# Design review: an antibody Fv against a bacterial ABM domain protein

The starting design is an antibody Fv whose heavy chain (HC) and light chain (LC) sit across helix, strand and loop residues of a bacterial ABM domain-containing protein. All structures and binding outcomes here are computed by a model, not measured.

Target sequence: MSTRAAAIAVASTLSMLALPGSATAVESKMPFIRIAELEIDPAQLEAFKAAIAEGVEAAVRIEPKVLALYAVAERERPTHIRVFEIYADEQAYAQHIQTAHFRKFFESTLPMVVSRRLIDTVPVVLGAKP

Starting design: VH: QVQLQESGPGLVKPSETLSLTCTVSGFSISGRLYHWVRQAPGKGLEWLGVILFEGDTIYNTPFTSRLTISVDTSKNQFSLKLSSVTAADTAVYYCARKEKGGLGHWGQGTLVTVSS VL: EIVLTQSPDFQSVTPKEKVTITCRASQSINIYLHWYQQKPDQSPKLLIKHASELLSGIPSRFSGSGSGTDFTLTINSLEAEDAATYYCQQSKSYPLTFGQGTKLEIK

Folding the sequences together gives this model.
Amino acid sequence: MSTRAAAIAVASTLSMLALPGSATAVESKMPFIRIAELEIDPAQLEAFKAAIAEGVEAAVRIEPKVLALYAVAERERPTHIRVFEIYADEQAYAQHIQTAHFRKFFESTLPMVVSRRLIDTVPVVLGAKP
Amino acid sequence: QVQLQESGPGLVKPSETLSLTCTVSGFSISGRLYHWVRQAPGKGLEWLGVILFEGDTIYNTPFTSRLTISVDTSKNQFSLKLSSVTAADTAVYYCARKEKGGLGHWGQGTLVTVSS
Amino acid sequence: EIVLTQSPDFQSVTPKEKVTITCRASQSINIYLHWYQQKPDQSPKLLIKHASELLSGIPSRFSGSGSGTDFTLTINSLEAEDAATYYCQQSKSYPLTFGQGTKLEIK
């Protein structure tokens, strides 16, 4: 599983909206940030962990606009998986879900999911070490 | 305790659209996987499809052109529409919820007869 | 698509006897095979999940075994109330599929 240092650099990167004239706008293209809350069938937890590790590795390696994918299990409830996802923008997310490696992950793991909640977020602060 | 209940017309004319609703009580429909399964009289169980909370669906291959499953979270319901029905679509229709493993909660079933 | 084939299609059995029903998958499904009981005019009822895990409230005379492609449902000492149709179902991959069913009747 690859380290996510590059994903955090995007929180400090400002994108400029193109406007008529020469002004540099502080307004930047906001990253698309989502939290997935998953409950996984206990009998399939190890298969799920293997599948998501493969999917995350492929996404970070192949898609430059997938900035971070962090998947963790709750310590006291190991079948409860939390995925923190940062994409450069909403288009990056839309492209991500069309990739072969995402489709492989989704199709193989959907039978393992007991419940799923996707939480759209806005950043308050995104901090990490270089 | 979660309970599922199918509702809708028991008689549908050929070529028309079969439309059913599953009402979920005792639990929020959000975040769970809901399925439709049918059983023709005297026959076995046939899986039709599944819907996830945010509208993603997977349909059994024979039904991809005719089947629509949708969710209405404000009513705690999900629905089935099957277009262009024939007598072969006569069956008891069940809604069900996936648990850890199999389909652990089922509605009582509703018979839909396709007849002119 | 994964095809599940049950055997036998029908069995007439005497109370107290041991009953064995098999389910064979057209390709490996690991342990992701589930068993249901359906009595006349009733909804299917999940008995066993993941090949061998008995659901709460199901009598201990029911058991399941197997992995890969070959699975077995066993009823040790059949009771009259066990007269029903039994289905296996796989959840390894979509589309989900059921076996054709095995009908048990009491002699």
């Amino acid at each position: 599983m690859s380290t996510r240092a590059a994903a955090i650099a995007v929180a400090s990167t400002l994108s400029m909206l193109a406007l008529p004239g020469s002004a540099t706008a502080v307004e930047s293209k906001m990253p698309f940030i989502r939290i997935a809350e998953l409950e996984i069938d206990p009998a399939q937890l190890e298969a799920f962990k293997a599948a998501i590790a493969e999917g995350v590795e492929a996404a970070v390696r192949i898609e430059p606009k997938v900035l971070a994918l962090y998947a963790v299990a709750e310590r006291e409830r190991p079948t409860h998986i939390r995925v923190f996802e940062i994409y450069a923008d909403e288009q990056a997310y839309a492209q991500h879900i069309q990739t072969a490696h995402f489709r492989k992950f989704f199709e193989s793991t959907l039978p393992m999911v007991v419940s799923r909640r996707l939480i759209d977020t806005v950043p308050v602060v995104l901090g990490a070490k270089p | 305790q979660v309970q599922l209940q199918e509702s809708g017309p028991g008689l549908v004319k050929p070529s028309e659209t079969l439309s059913l609703t599953c009402t979920v009580s005792g639990f929020s429909i959000s975040g769970r996987l809901y399925h439709w399964v049918r059983q023709a009289p005297g026959k076995g169980l046939e899986w039709l499809g599944v819907i996830l909370f945010e509208g993603d669906t997977i349909y059994n291959t024979p039904f991809t052109s005719r089947l629509t499953i949708s969710v209405d979270t404000s009513k705690n319901q999900f629905s089935l529409k099957l277009s262009s029905v024939t007598a072969a679509d006569t069956a008891v229709y069940y809604c069900a919820r996936k648990e850890k493993g199999g389909l652990g909660h089922w509605g009582q079933g509703t018979l839909v007869t396709v007849s002119s | 698509e994964i095809v599940l084939t049950q055997s036998p299609d029908f069995q007439s059995v005497t109370p107290k006897e041991k009953v064995t029903i098999t389910c064979r998958a057209s390709q490996s499904i690991n342990i992701y095979l589930h068993w249901y009981q359906q009595k006349p005019d009733q909804s299917p009822k999940l008995l066993i999940k993941h090949a061998s895990e008995l659901l709460s409230g199901i009598p201990s005379r029911f058991s399941g075994s197997g992995s890969g492609t070959d699975f077995t449902l066993t009823i040790n000492s059949l009771e009259a109330e066990d007269a029903a149709t039994y289905y296996c179902q796989q959840s390894k991959s979509y589309p989900l599929t059921f076996g054709q069913g095995t009908k048990l009747e009491i002699k």

Numbering runs sequentially along each chain. HC L33, L52 and I58 gather around helical target L110, while LC Y94 covers target L110 and P111. Along the strands, HC G31 makes a backbone hydrogen bond with target R116, HC D56 forms a salt bridge to the same arginine, and HC R32 rests on target S115.

In CDR-H3, HC K98 hydrogen bonds to the target P111 backbone, HC K100 pairs with target E39, and the HC G101 backbone bonds to target D41. The LC meets the target's D41 to Q44 loop through its own Y32 and H50.

Each design is compared with the template, the best design up to that point.

## 1. LC Y to L at position 32

The variant with Y to L at LC position 32 is predicted to bind the target better. Both side chains lie against target Q44, but with leucine in CDR-L1, neighbouring LC I31 also reaches target A43. The smaller residue may let the two loops settle together. This design becomes the template.

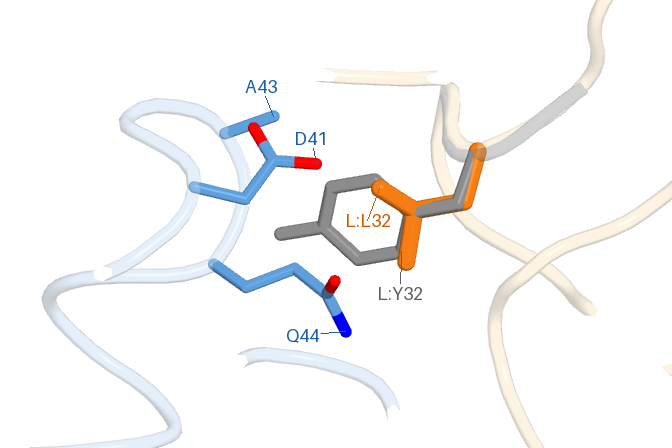
LC Y to L at position 32, with the old binder laid onto the new pose, the old side chain gray, the new one orange, and target D41, A43 and Q44 blue. Dashes in these pictures mark polar contacts in a single prediction; some don't hold up in repeat predictions, and the text doesn't count them.

## 2. HC E to W at position 54

E to W at HC position 54 seems to hurt predicted binding badly. This CDR-H2 glutamate has no consistent target contact in the template, and the tryptophan design cannot be placed with confidence. Added bulk or lost charge could be responsible, but the contacts cannot tell us which. Glutamate stays.

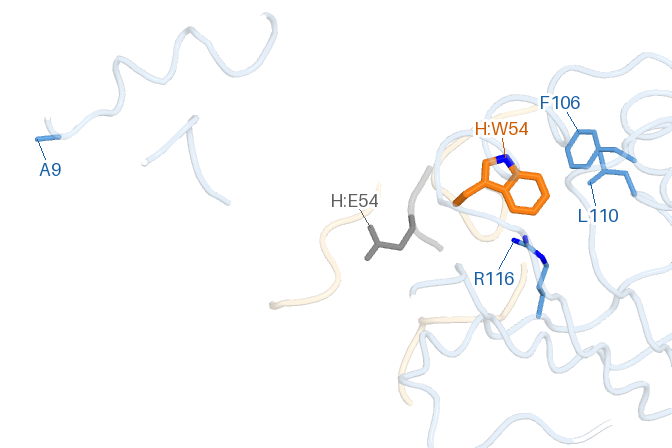
HC E to W at position 54, with target F106, L110 and R116.

## 3. LC I to S at position 31

Versus the template, the variant with I to S at LC position 31 is expected to be the weaker binder. Isoleucine rests against target A43, whereas serine finds no lasting contact. Serine is probably too short to reach the alanine, and the mutation is dropped.

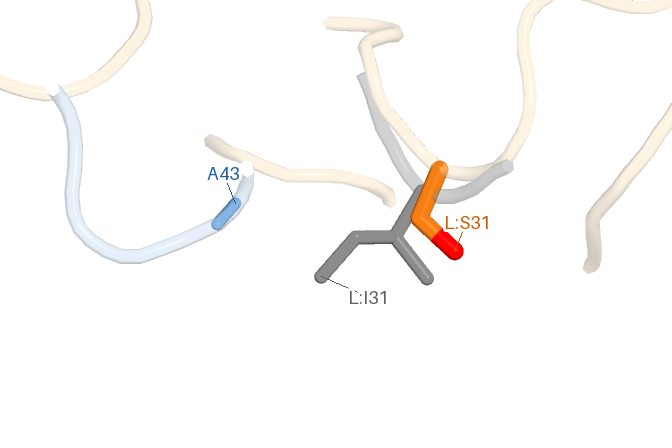
LC I to S at position 31, with target A43.

## 4. HC K to L at position 98

Consider K to L at HC position 98, which leaves predicted binding about where it is. The hydrogen bond to the target P111 backbone goes, and leucine only grazes target V113 and V114. The pose shifts and brings HC E54 against target L118, which may offset the loss. The template keeps lysine.

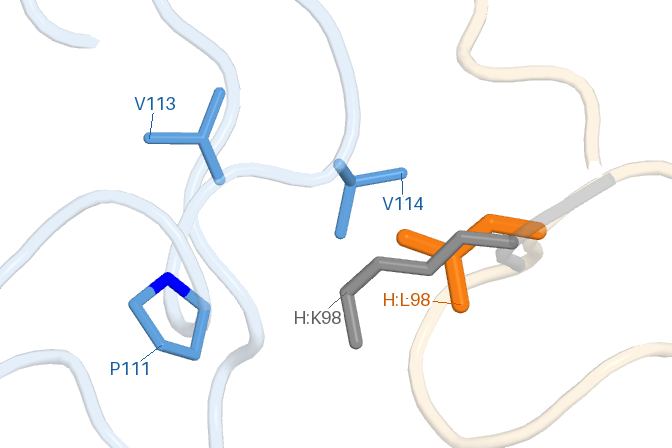
HC K to L at position 98, with target P111, V113 and V114.

## 5. LC I to W at position 31

The variant with I to W at LC position 31 is predicted to bind far worse. Tryptophan still meets target A43, and HC E54 even gains a salt bridge to target R116 and contact with target L118. These contacts do not explain the drop, though the large ring may be hard to accommodate. Isoleucine stays.

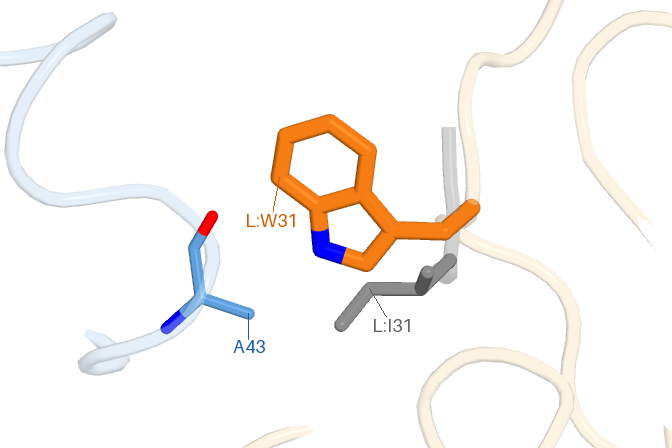
LC I to W at position 31, with target A43.

## 6. HC K to I at position 100

K to I at HC position 100 seems to help modelled binding. Lysine's salt bridge to target E39 is lost and the pose shifts, while isoleucine keeps the contacts with target P42 and V114. Both are nonpolar, so a compact hydrocarbon may suit them better than a flexible, charged chain. The mutation is carried forward alongside LC L32.

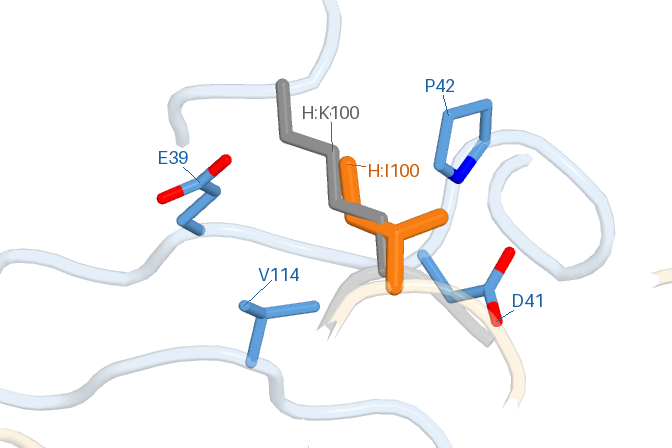
HC K to I at position 100, with target E39, P42 and V114.

## 7. HC I to V at position 58

Against the template, the variant with I to V at HC position 58 is predicted to be the stronger binder. Isoleucine sits against target L110, and valine, one carbon smaller, only brushes it. Meanwhile HC L33 gains contact with target S115, so trimming CDR-H2 may let CDR-H1 seat more comfortably. Valine joins the template.

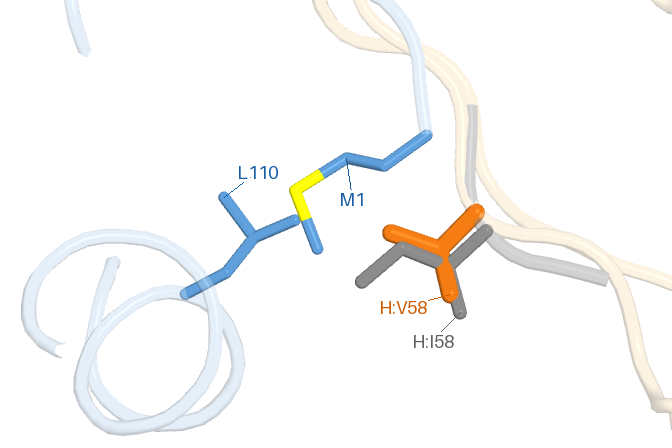
HC I to V at position 58, with target M1 and L110.

## 8. HC D to L at position 56

Consider D to L at HC position 56, which worsens computed binding. Leucine keeps aspartate's contact with target F106 but cannot replace its salt bridge to target R116. The pose moves, HC L33 leaves target S115, and HC E54 loses the bonds it now makes to target R116 and the L118 backbone. The negative charge appears to steady this whole region, and aspartate stays.

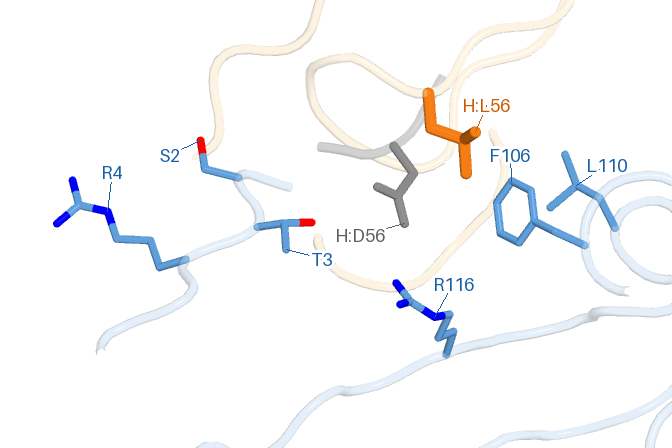
HC D to L at position 56, with target F106, L110 and R116.

## 9. HC K to Q at position 98

The variant with K to Q at HC position 98 is expected to bind less well. In the current template, lysine only skims target P111, V113 and V114. Glutamine hydrogen bonds to the backbone of target P111 and V113, but the pose shifts: HC L33 trades target S115 for L110, and HC G101 loses its bond to target D41. The new bonds may not repay that rearrangement, so lysine remains.

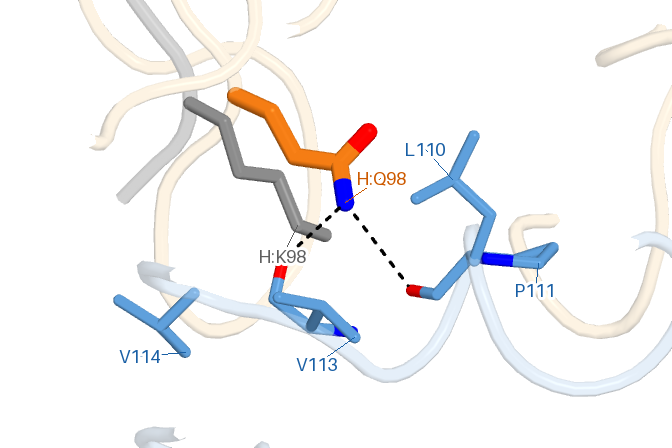
HC K to Q at position 98, with target L110, P111, V113 and V114.

## 10. HC E to Y at position 54

E to Y at HC position 54 appears to hurt predicted binding. Like glutamate, tyrosine lies against target L118 and bonds to its backbone, but it makes no salt bridge to target R116. The pose also shifts, parting HC L33 from target S115. The acid probably offers something here that an aromatic ring cannot, and it is retained.

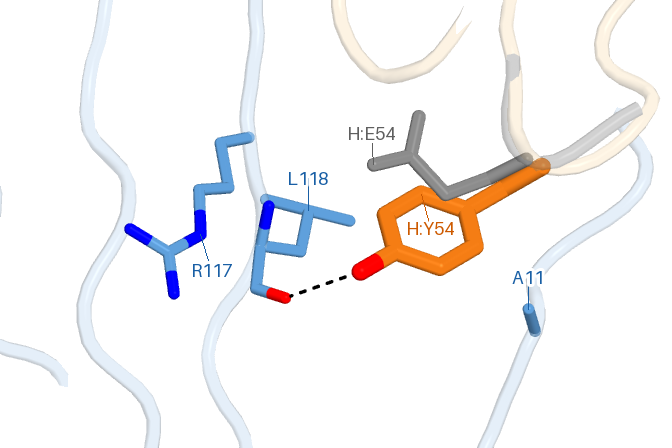
HC E to Y at position 54, with the old binder laid onto the new pose, near target A11, R117 and L118.

## 11. LC H to W at position 50

Compared with the template, the variant with H to W at LC position 50 is modelled as the weaker binder. This CDR-L2 histidine hydrogen bonds to target D41 and fits against target D41 and A43. Tryptophan keeps all of that and adds target P42. The contacts alone do not account for the result, though the bigger ring may fit awkwardly. Histidine stays.

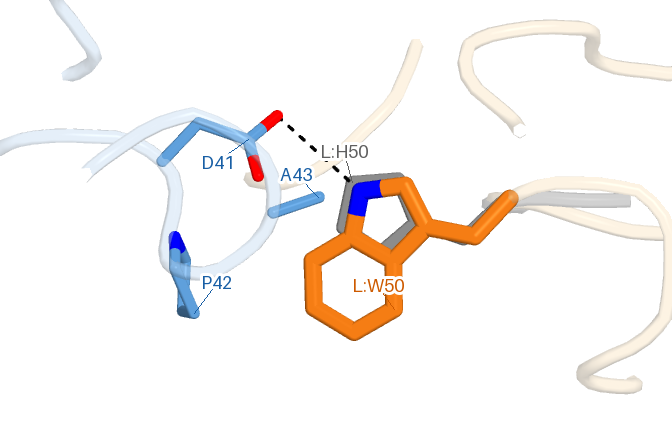
LC H to W at position 50, with target D41, P42 and A43.

## 12. LC H to T at position 50

Take H to T at LC position 50, which weakens predicted binding. Threonine loses the hydrogen bond and packing with target D41, hardly reaches target A43, and leaves the pose shifted. Together with the tryptophan design, this suggests that histidine has enough reach to bond without excess bulk. The template is unchanged.

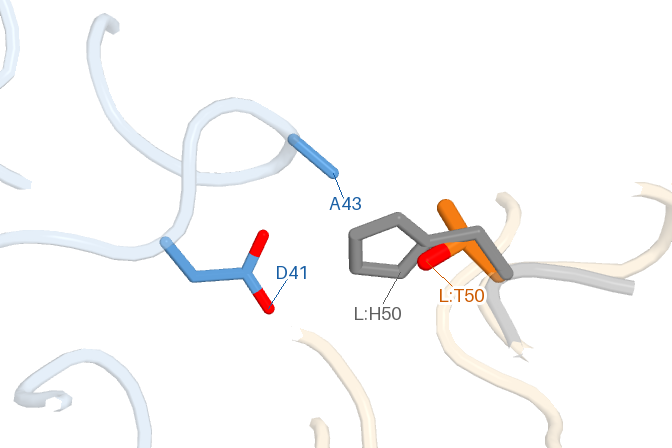
LC H to T at position 50, with target D41 and A43.

## 13. HC E to Y at position 99

The variant with E to Y at HC position 99 is computed to bind worse. Glutamate makes only a glancing contact with target V114, and tyrosine has no stable partner, although HC R32 gains contact with target S115. Such small changes give no clear cause; an effect on the shape of CDR-H3 is possible. The mutation is not kept.

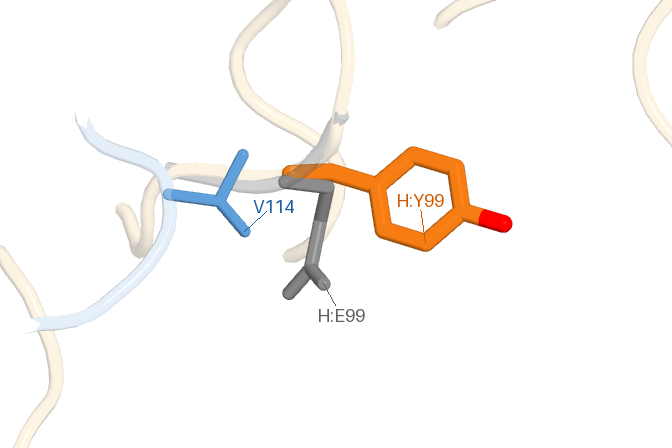
HC E to Y at position 99, with target V114.

## 14. HC K to R at position 98

K to R at HC position 98 seems to matter little for predicted binding. In place of lysine's faint contacts, arginine forms a salt bridge to target D41 and a hydrogen bond to the target P111 backbone. The cost of ordering and desolvating a long side chain may cancel those gains. Lysine stays.

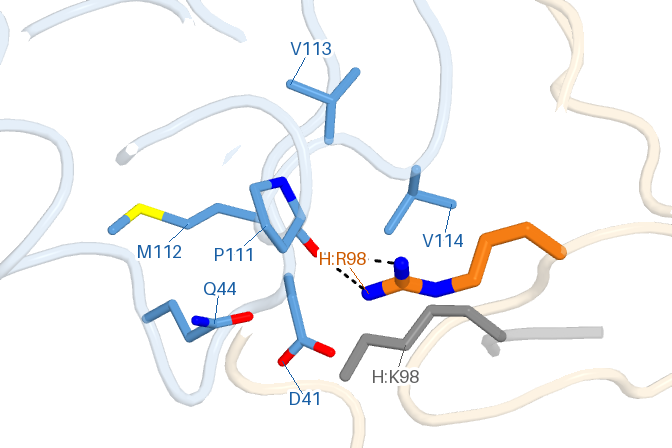
HC K to R at position 98, with target D41, P111, V113 and V114.

## 15. HC I to V at position 100

Versus the template, the variant with I to V at HC position 100 is predicted to be about as good a binder. Both residues nestle against target P42 and V114, so a branched nonpolar side chain seems sufficient with or without the extra carbon. The template keeps isoleucine.

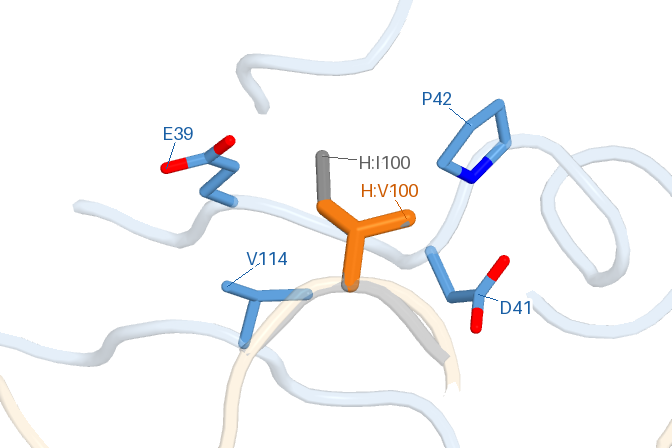
HC I to V at position 100, with target E39, P42 and V114.

## 16. LC I to N at position 31

Consider I to N at LC position 31, which leaves modelled binding roughly unchanged. Asparagine touches target A43 more lightly than isoleucine does. Since serine and tryptophan both fare worse, medium size may count for more here than hydrophobicity. Isoleucine is retained.

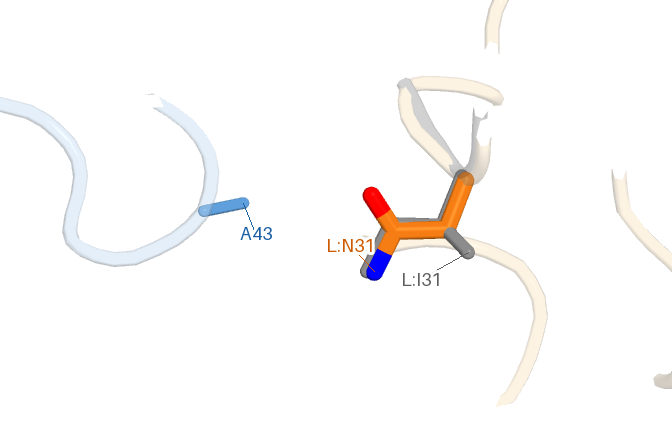
LC I to N at position 31, with target A43.

## 17. HC T to V at position 57

The variant with T to V at HC position 57 is expected to bind about equally well. Neither residue holds a contact with the target, and their similar shapes probably leave CDR-H2 undisturbed. Threonine stays.

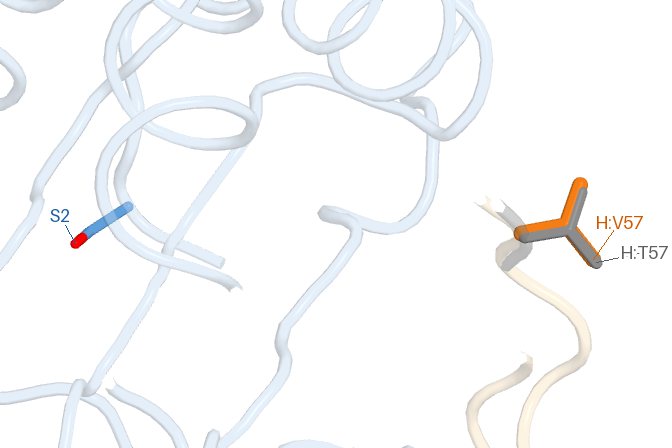
HC T to V at position 57, with target S2.

## The best design

Design 7 is the best overall, with far better predicted binding than the start and a confidently modelled interface. It carries Y to L at LC position 32, K to I at HC position 100 and I to V at HC position 58.

Final design: VH: QVQLQESGPGLVKPSETLSLTCTVSGFSISGRLYHWVRQAPGKGLEWLGVILFEGDTVYNTPFTSRLTISVDTSKNQFSLKLSSVTAADTAVYYCARKEIGGLGHWGQGTLVTVSS VL: EIVLTQSPDFQSVTPKEKVTITCRASQSINILLHWYQQKPDQSPKLLIKHASELLSGIPSRFSGSGSGTDFTLTINSLEAEDAATYYCQQSKSYPLTFGQGTKLEIK

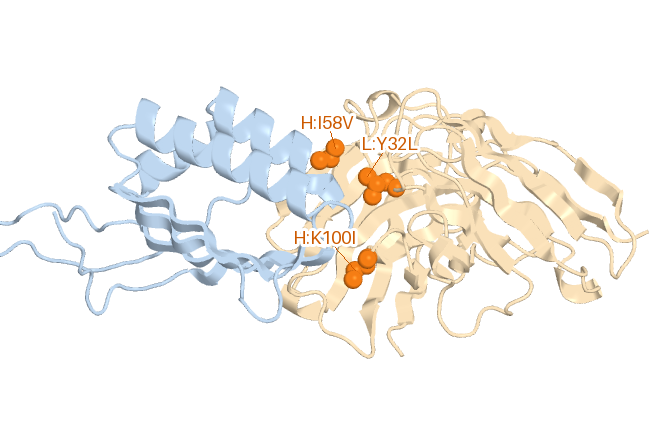
The whole final complex, with the target pale blue, the binder pale orange and the side chains that differ from the start as orange spheres.

## What this target wants

Around target R116, the predictions favor acids at HC positions 54 and 56, both forming salt bridges. Hydrogen bonds from HC G31 to the target R116 backbone and from HC S30 to target R117 extend that contact. HC L33 covers target S115, and HC L52 and LC Y94 cover target L110, although none of these five positions is varied. Beside target L110, valine is preferred to isoleucine at HC position 58.

Around the target's D41 to Q44 loop, the predictions favor moderate size: isoleucine or valine at HC position 100, leucine at LC position 32, and isoleucine or asparagine at LC position 31. Histidine at LC position 50 suits target D41, which also bonds to the HC G101 backbone. HC position 98 accepts lysine, arginine or leucine, and HC position 57 accepts threonine or valine.

The predictions disfavor aromatic replacements at HC positions 54 and 99, leucine at HC position 56, glutamine at HC position 98, and either tryptophan or a short hydroxyl side chain at LC positions 31 and 50. Extra contacts alone do not reliably improve predicted binding; the favored combination is a compact fit against the target loop with both acids on target R116.